Q: What surface does this nanobody cover on its target, the GreA/GreB family transcription elongation factor from Orenia marismortui?

The target is MVDKVELGCKVKLKDLIIELEHDYRIVDENMQDIKKQNFSYKSPFGQAVLGARKGEIVEVKSEAGIIKYKVLDIFER

The starting nanobody is QVQLQESGGGLVQAGGSLRLSCAASGRTFSLYRMGWFRQAPGKEREFVATINWSDGSTYYTDSVKGRFTISRDNAKNTVYLQMNSLKPDDTAVYYCAATDEDPNLTLIFLLYKYWGQGTQVTVSS

A: It covers mostly strands and loops, where hydrophobic side chains lie among polar and charged ones. All structures and binding effects here are computed, not measured. Numbering runs sequentially along each chain, without an antibody scheme. Edited residues belong to the binder, and the partners they touch belong to the target.

Q: What happens in round 1, with Leu105Ser and Ile108Val in CDR3?

A: Leu105 rests against target Gln37, while Ile108 has no consistent partner. The pair is predicted to weaken binding. The variant cannot be placed reliably, so contacts offer no explanation.

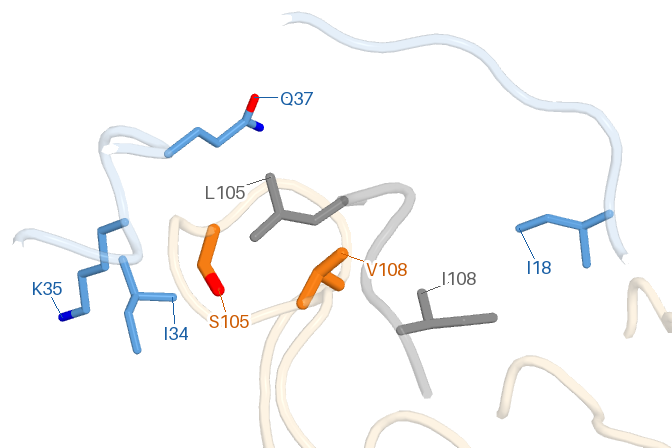
Leu105Ser and Ile108Val are overlaid on the earlier pose, with old side chains gray, new ones orange, and target residues, including Ile34 and Gln37, blue. These views use one predicted model apiece and draw its polar contacts as dashes; some don't hold up in repeat predictions, and the text doesn't count them.

Q: And Leu110Val, also in CDR3?

A: Leu110 touches target Phe45 and Val60. Predicted affinity falls. The pose is again uncertain, though valine may be too short for this hydrophobic patch.

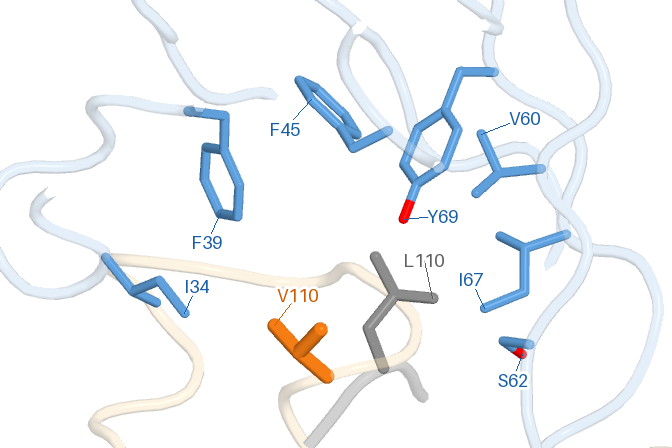
Leu110Val is shown with target Phe45 and Val60.

Q: What about Thr106Ile in the same loop?

A: Thr106 meets target Leu20 and His22 and hydrogen-bonds to Tyr24. Predicted affinity stays about level, so the starting design stands. Isoleucine adds contacts with Leu13, Asp15 and Tyr69, including a backbone hydrogen bond to Tyr69, perhaps offsetting the lost bond to Tyr24.

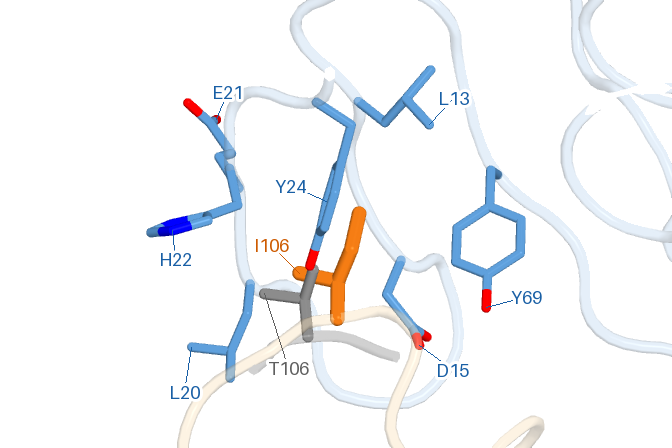
Thr106Ile is shown with target Leu20, His22 and Tyr24.

Q: How do the CDR3 edits Pro103Val and Leu110Tyr fare in round 4?

A: Pro103 has no stable contact, and Leu110 lies against target Phe45 and Val60. Together the edits are predicted to strengthen binding, giving the best design so far. Tyr110 keeps both partners, adds Pro44 and hydrogen-bonds to the Phe45 backbone, while Val103 grazes Ile34. The ring and hydroxyl may help, but neither edit is tested alone.

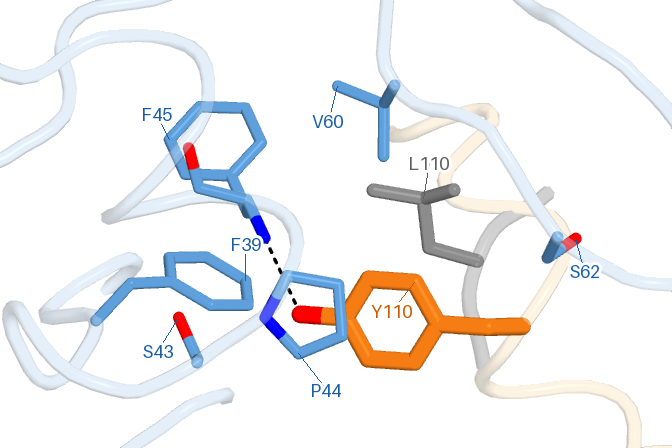
Leu110Tyr appears near target Pro44 and Phe45, with the old binder overlaid on the new pose.

Q: What if Phe109Tyr and Tyr112Leu are added in CDR3?

A: Phe109 contacts target Ile17 and the stretch from Ala64 to Ile67, while Tyr112 has no regular partner. Predicted binding is essentially unchanged, and the pair is set aside. The pose shifts, leaving Tyr109 on Ala64 and Ile67 and Leu112 brushing Ala64. New framework contacts may balance losses elsewhere.

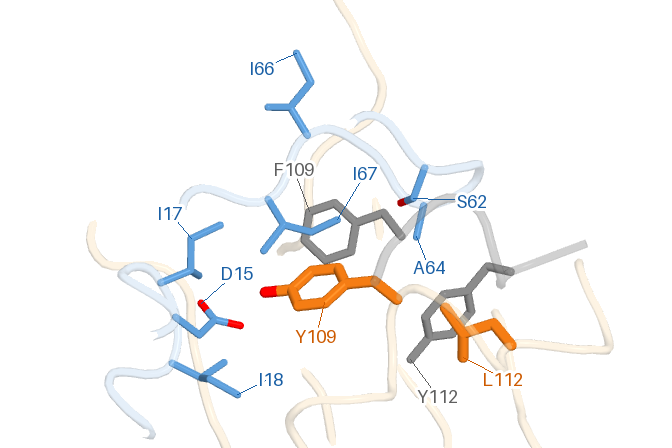
Phe109Tyr and Tyr112Leu are shown with target Ile17, Ala64 and Ile67.

Q: And that pair together with Arg33Tyr in CDR1?

A: Arg33, like Tyr112, lacks a lasting contact, and Phe109 starts on the same patch. Predicted affinity rises, and all three edits are kept. In a shifted pose, Tyr109 hydrogen-bonds to target Asp15. Only Arg33Tyr separates this round from the previous one, yet Tyr33 has no steady partner either, so its effect is probably indirect.

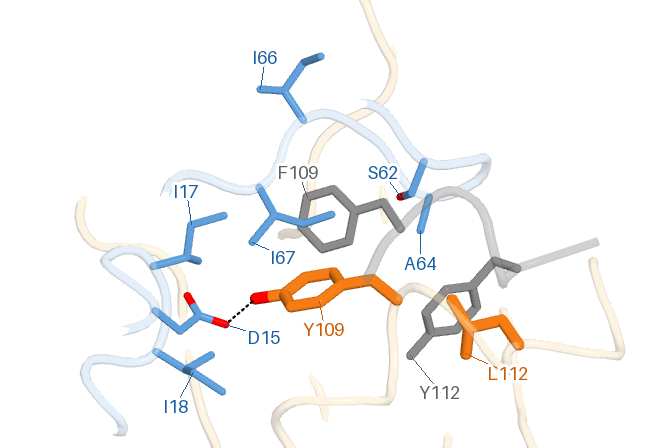
Phe109Tyr and Tyr112Leu are shown with target Asp15, Ala64 and Ile67.

Q: What does Tyr110Trp do in round 7?

A: Tyr110 now sits among target Ile34, Phe39, Val60, Ser62 and Ile67 and hydrogen-bonds to Tyr69. The edit is predicted to weaken binding and is dropped. Tryptophan keeps that bond and gains Phe45 but loses Ile34 and Val60, while binder Thr106 loses its bond to Tyr24. The larger ring may unsettle the loop.

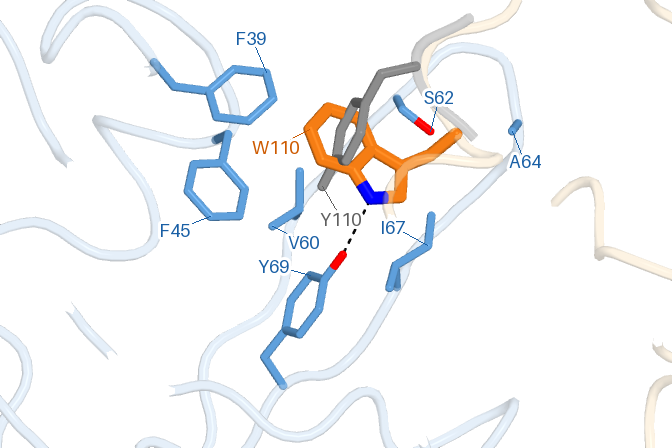
Tyr110Trp is shown with target Phe39, Phe45 and Tyr69.

Q: How about Leu105Met?

A: Leu105 now touches target Ile18 and Leu20. Predicted affinity rises, so methionine is carried forward. It touches only Ile18, but binder Leu107 gains target Tyr24. An unbranched, flexible side chain may let the neighbouring residues settle better.

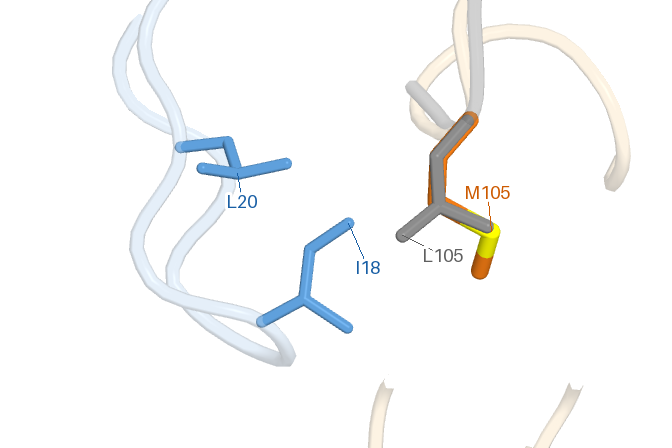
Leu105Met is shown with target Ile18 and Leu20.

Q: And Asn104Pro next door?

A: Asn104 leans on target His22. Proline is predicted to strengthen binding and joins the best design so far. It keeps His22, although binder Thr106 loses its hydrogen bond to Tyr24 and binder Tyr110 leaves Ile67. The contacts do not explain the gain; proline may stiffen the loop in a useful shape.

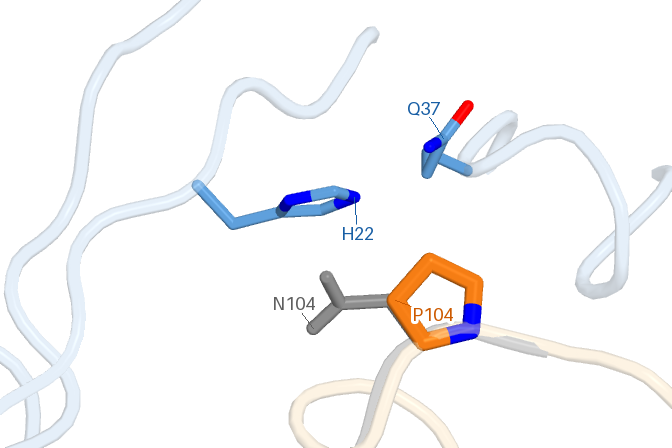
Asn104Pro is shown with target His22 and Gln37.

Q: How does Tyr110Trp fare on this design, in round 10?

A: Tyr110 contacts target Ile34, Phe39, Val60 and Ser62 and bonds to Tyr69. Again predicted affinity falls, so tyrosine stays. Tryptophan retains all of these and adds Phe45 and Ile67, but binder Tyr109 loses Ile17. Its bulk may come at its neighbours' expense.

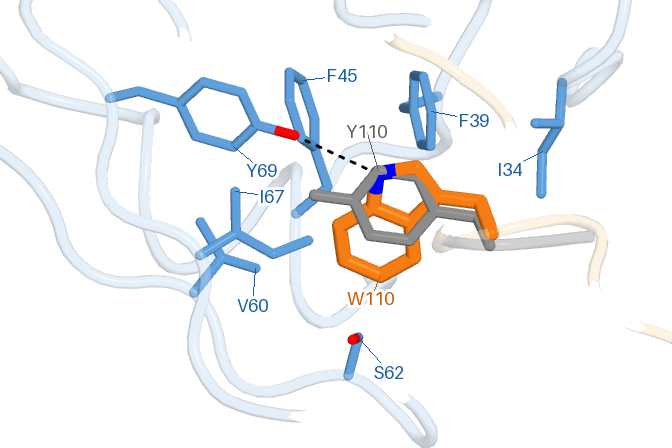
Tyr110Trp is shown with target Ile34, Val60 and Tyr69.

Q: What about Glu101Leu with Tyr109Thr, both in CDR3?

A: Glu101 forms a salt bridge with target Lys35. Tyr109 bonds to Asp15 and touches Ile17, Ala64 and Ile67. Predicted affinity falls sharply, and neither edit is kept. The pose moves, with Leu101 against Ile34 and Lys35 and Thr109 on Ala64 alone. Losing the charge pair, the tyrosine's contacts or both could be responsible.

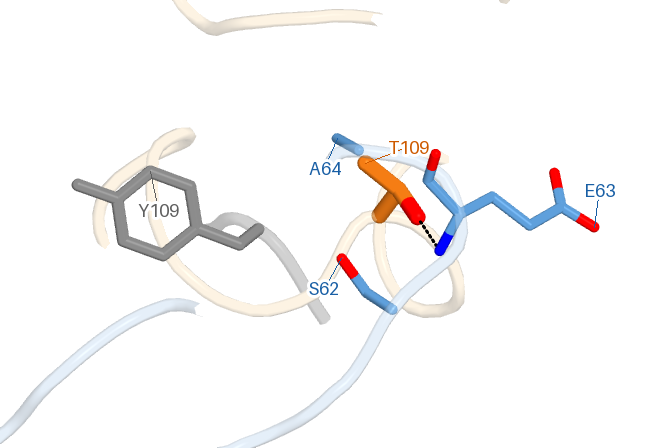
Tyr109Thr appears near target Ser62, Glu63 and Ala64, with the old binder overlaid on the new pose.

Q: What does Tyr59Leu do in CDR2?

A: Tyr59 rests on target Leu20. The edit is predicted to weaken binding and is discarded. Leucine meets Ile18 instead, which binder Met105 loses, and binder Tyr109 loses packing against Asp15 and Ile17. The change may disturb how CDR3 sits.

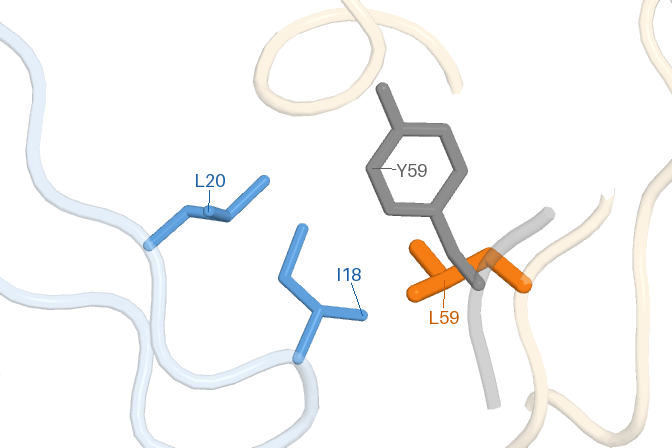
Tyr59Leu is shown with target Ile18 and Leu20.

Q: And Thr106Ile on the present design, in round 13?

A: Thr106 touches target Leu20 and His22. This time predicted affinity falls steeply, so threonine remains. Isoleucine keeps both partners, while binder Leu107 loses Tyr24 and binder Tyr110 gains Ile67. That hardly explains so large a drop, but the contrast with round 3 suggests that tolerance depends on the surrounding loop and pose.

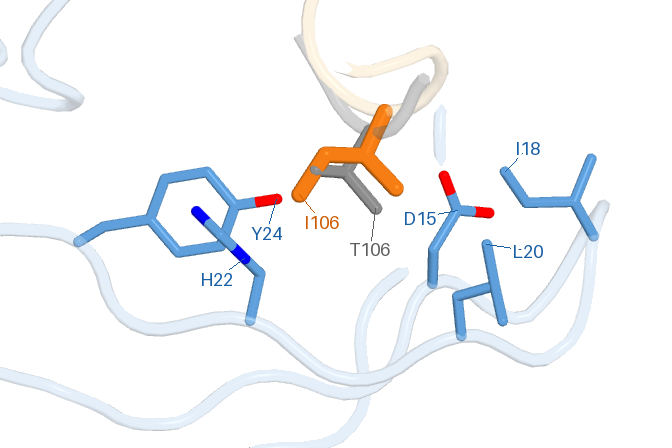
Thr106Ile is shown with target Leu20, His22 and Tyr24.

Q: What comes of Pro104Gln with Leu107Phe?

A: Pro104 touches target His22, and Leu107 lies against Tyr24, Gln37 and Phe39. The pair is predicted to weaken binding greatly and is dropped. Gln104 hydrogen-bonds to His22, which Phe107 also reaches, and binder Thr106 trades Leu20 for bonds to Asp15 and Tyr24. Lost rigidity or added bulk may outweigh the new bonds.

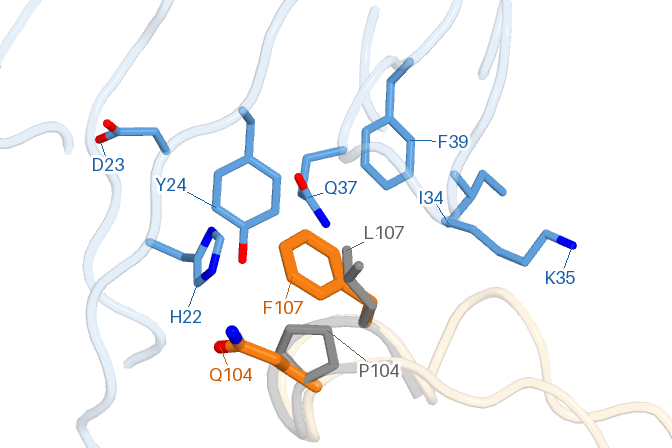
Pro104Gln and Leu107Phe are shown with target His22, Tyr24 and Phe39.

Q: What about Tyr109Phe alone?

A: Tyr109 hydrogen-bonds to target Asp15 and contacts Ile17, Ala64 and Ile67. There is a large fall in predicted affinity, so tyrosine is retained. Phenylalanine gains Ile18 and a backbone bond to Ser62 but loses Asp15 and Ala64. Only the hydroxyl is removed, which suggests its bond to the carboxylate matters in this design.

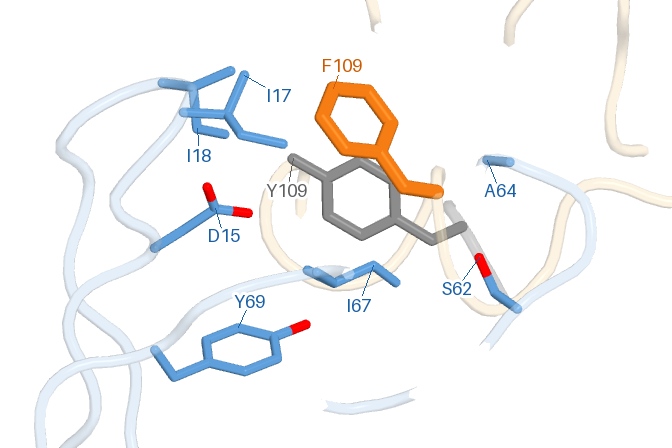
Tyr109Phe is shown with target Asp15, Ile17 and Ile67.

Q: How does round 16 go, with Pro104Ser, Met105Pro and Leu107Val?

A: Pro104 meets target His22, Met105 meets Ile18, and Leu107 spans Tyr24, Gln37 and Phe39. Predicted affinity falls, and none is kept. Ser104 only skims His22 and Gln37, Pro105 holds Ile18, and Val107 retains just Phe39. Shorter reach or altered loop shape could contribute.

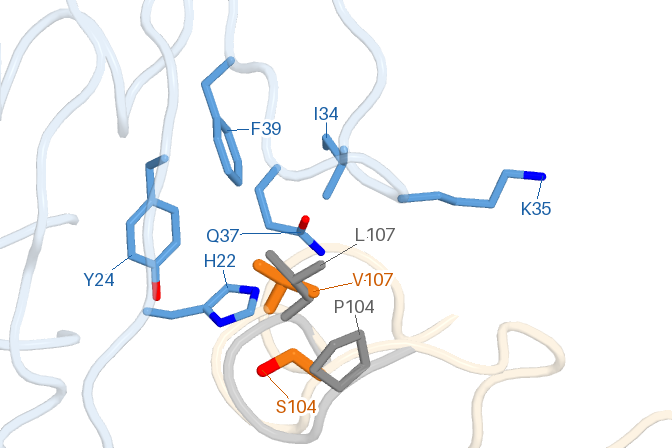
Pro104Ser and Leu107Val are shown with target His22, Gln37 and Phe39.

Q: And Leu107Val with Tyr110Phe?

A: Leu107 has those same partners, while Tyr110 bonds to target Tyr69 beside Phe39 and Val60. These edits are predicted to weaken binding and are left out. Val107 loses Phe39, and Phe110 packs broadly but cannot make the hydrogen bond. Either loss may count.

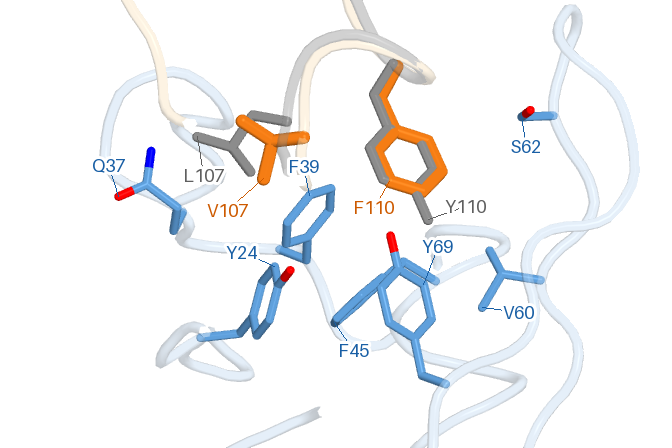
Leu107Val and Tyr110Phe are shown with target Tyr24, Phe39 and Tyr69.

Q: What happens with Tyr59Leu, Pro104Arg and, also in CDR3, Leu111Tyr?

A: The old residues touch target Leu20, His22 and Ile34, respectively. Predicted affinity falls a long way, and the set is rejected. Leu59 moves to Ile18, Arg104 stays on His22, and Tyr111 adds a hydrogen bond to the Lys35 backbone. Binder Leu107 loses Tyr24, hinting at a rearranged loop, though no single edit can be blamed.

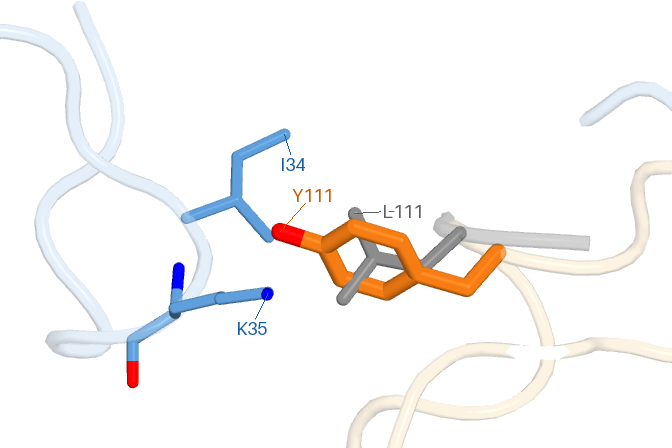
Leu111Tyr is shown with target Ile34 and Lys35.

Q: And Glu101Leu, Leu107Val and Tyr110Leu together?

A: Glu101 pairs with target Lys35, Leu107 covers Tyr24, Gln37 and Phe39, and Tyr110 bonds to Tyr69. The combination is predicted to weaken binding severely and is not kept. Leu101 merely brushes Ile34, Val107 loses Gln37, and Leu110 touches Phe45, Val60 and Ile67. The missing salt bridge and hydrogen bond plausibly contribute.

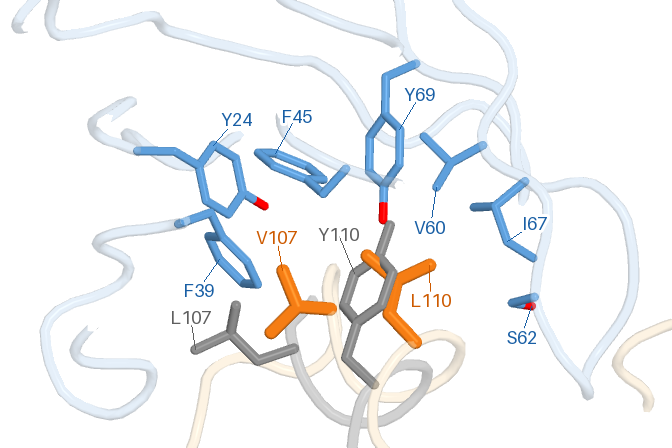
Leu107Val and Tyr110Leu are shown with target Tyr24, Phe45 and Val60.

Q: Which design is best overall?

A: The one from round 9, carrying Arg33Tyr, Pro103Val, Asn104Pro, Leu105Met, Phe109Tyr, Leu110Tyr and Tyr112Leu. Its predicted binding is far stronger than the starting design's, and its interface is modelled with confidence.

Its sequence is QVQLQESGGGLVQAGGSLRLSCAASGRTFSLYYMGWFRQAPGKEREFVATINWSDGSTYYTDSVKGRFTISRDNAKNTVYLQMNSLKPDDTAVYYCAATDEDVPMTLIYYLLKYWGQGTQVTVSS

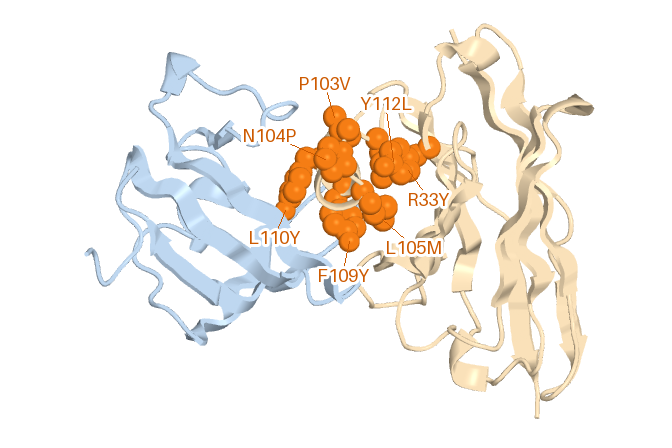
The final complex shows the target in pale blue, the binder in pale orange and the changed side chains as orange spheres.

Q: What does this target want from a binder?

A: The predictions favor a largely hydrophobic CDR3 with well-placed polar groups. That means tyrosines at 109 and 110, whose rings pack while their hydroxyls reach target Asp15 and Tyr69. They also favor rigid proline at 104, flexible methionine at 105 and small threonine at 106, along target Ile18, Leu20 and His22. Binder Glu101 opposite Lys35 and binder Leu107 against Tyr24 and Phe39 look useful, although they are only edited in combinations.

Outside CDR3, the predictions favor binder Tyr59 on target Leu20, and tyrosine over arginine at 33. Framework residues Phe37, Arg45 and Trp115 cover the target loop around Ala64. In this pose, the changes to avoid are tryptophan at 110, isoleucine at 106, leucine at 59 and removing the hydroxyl at 109. Extra contacts alone do not reliably raise predicted affinity.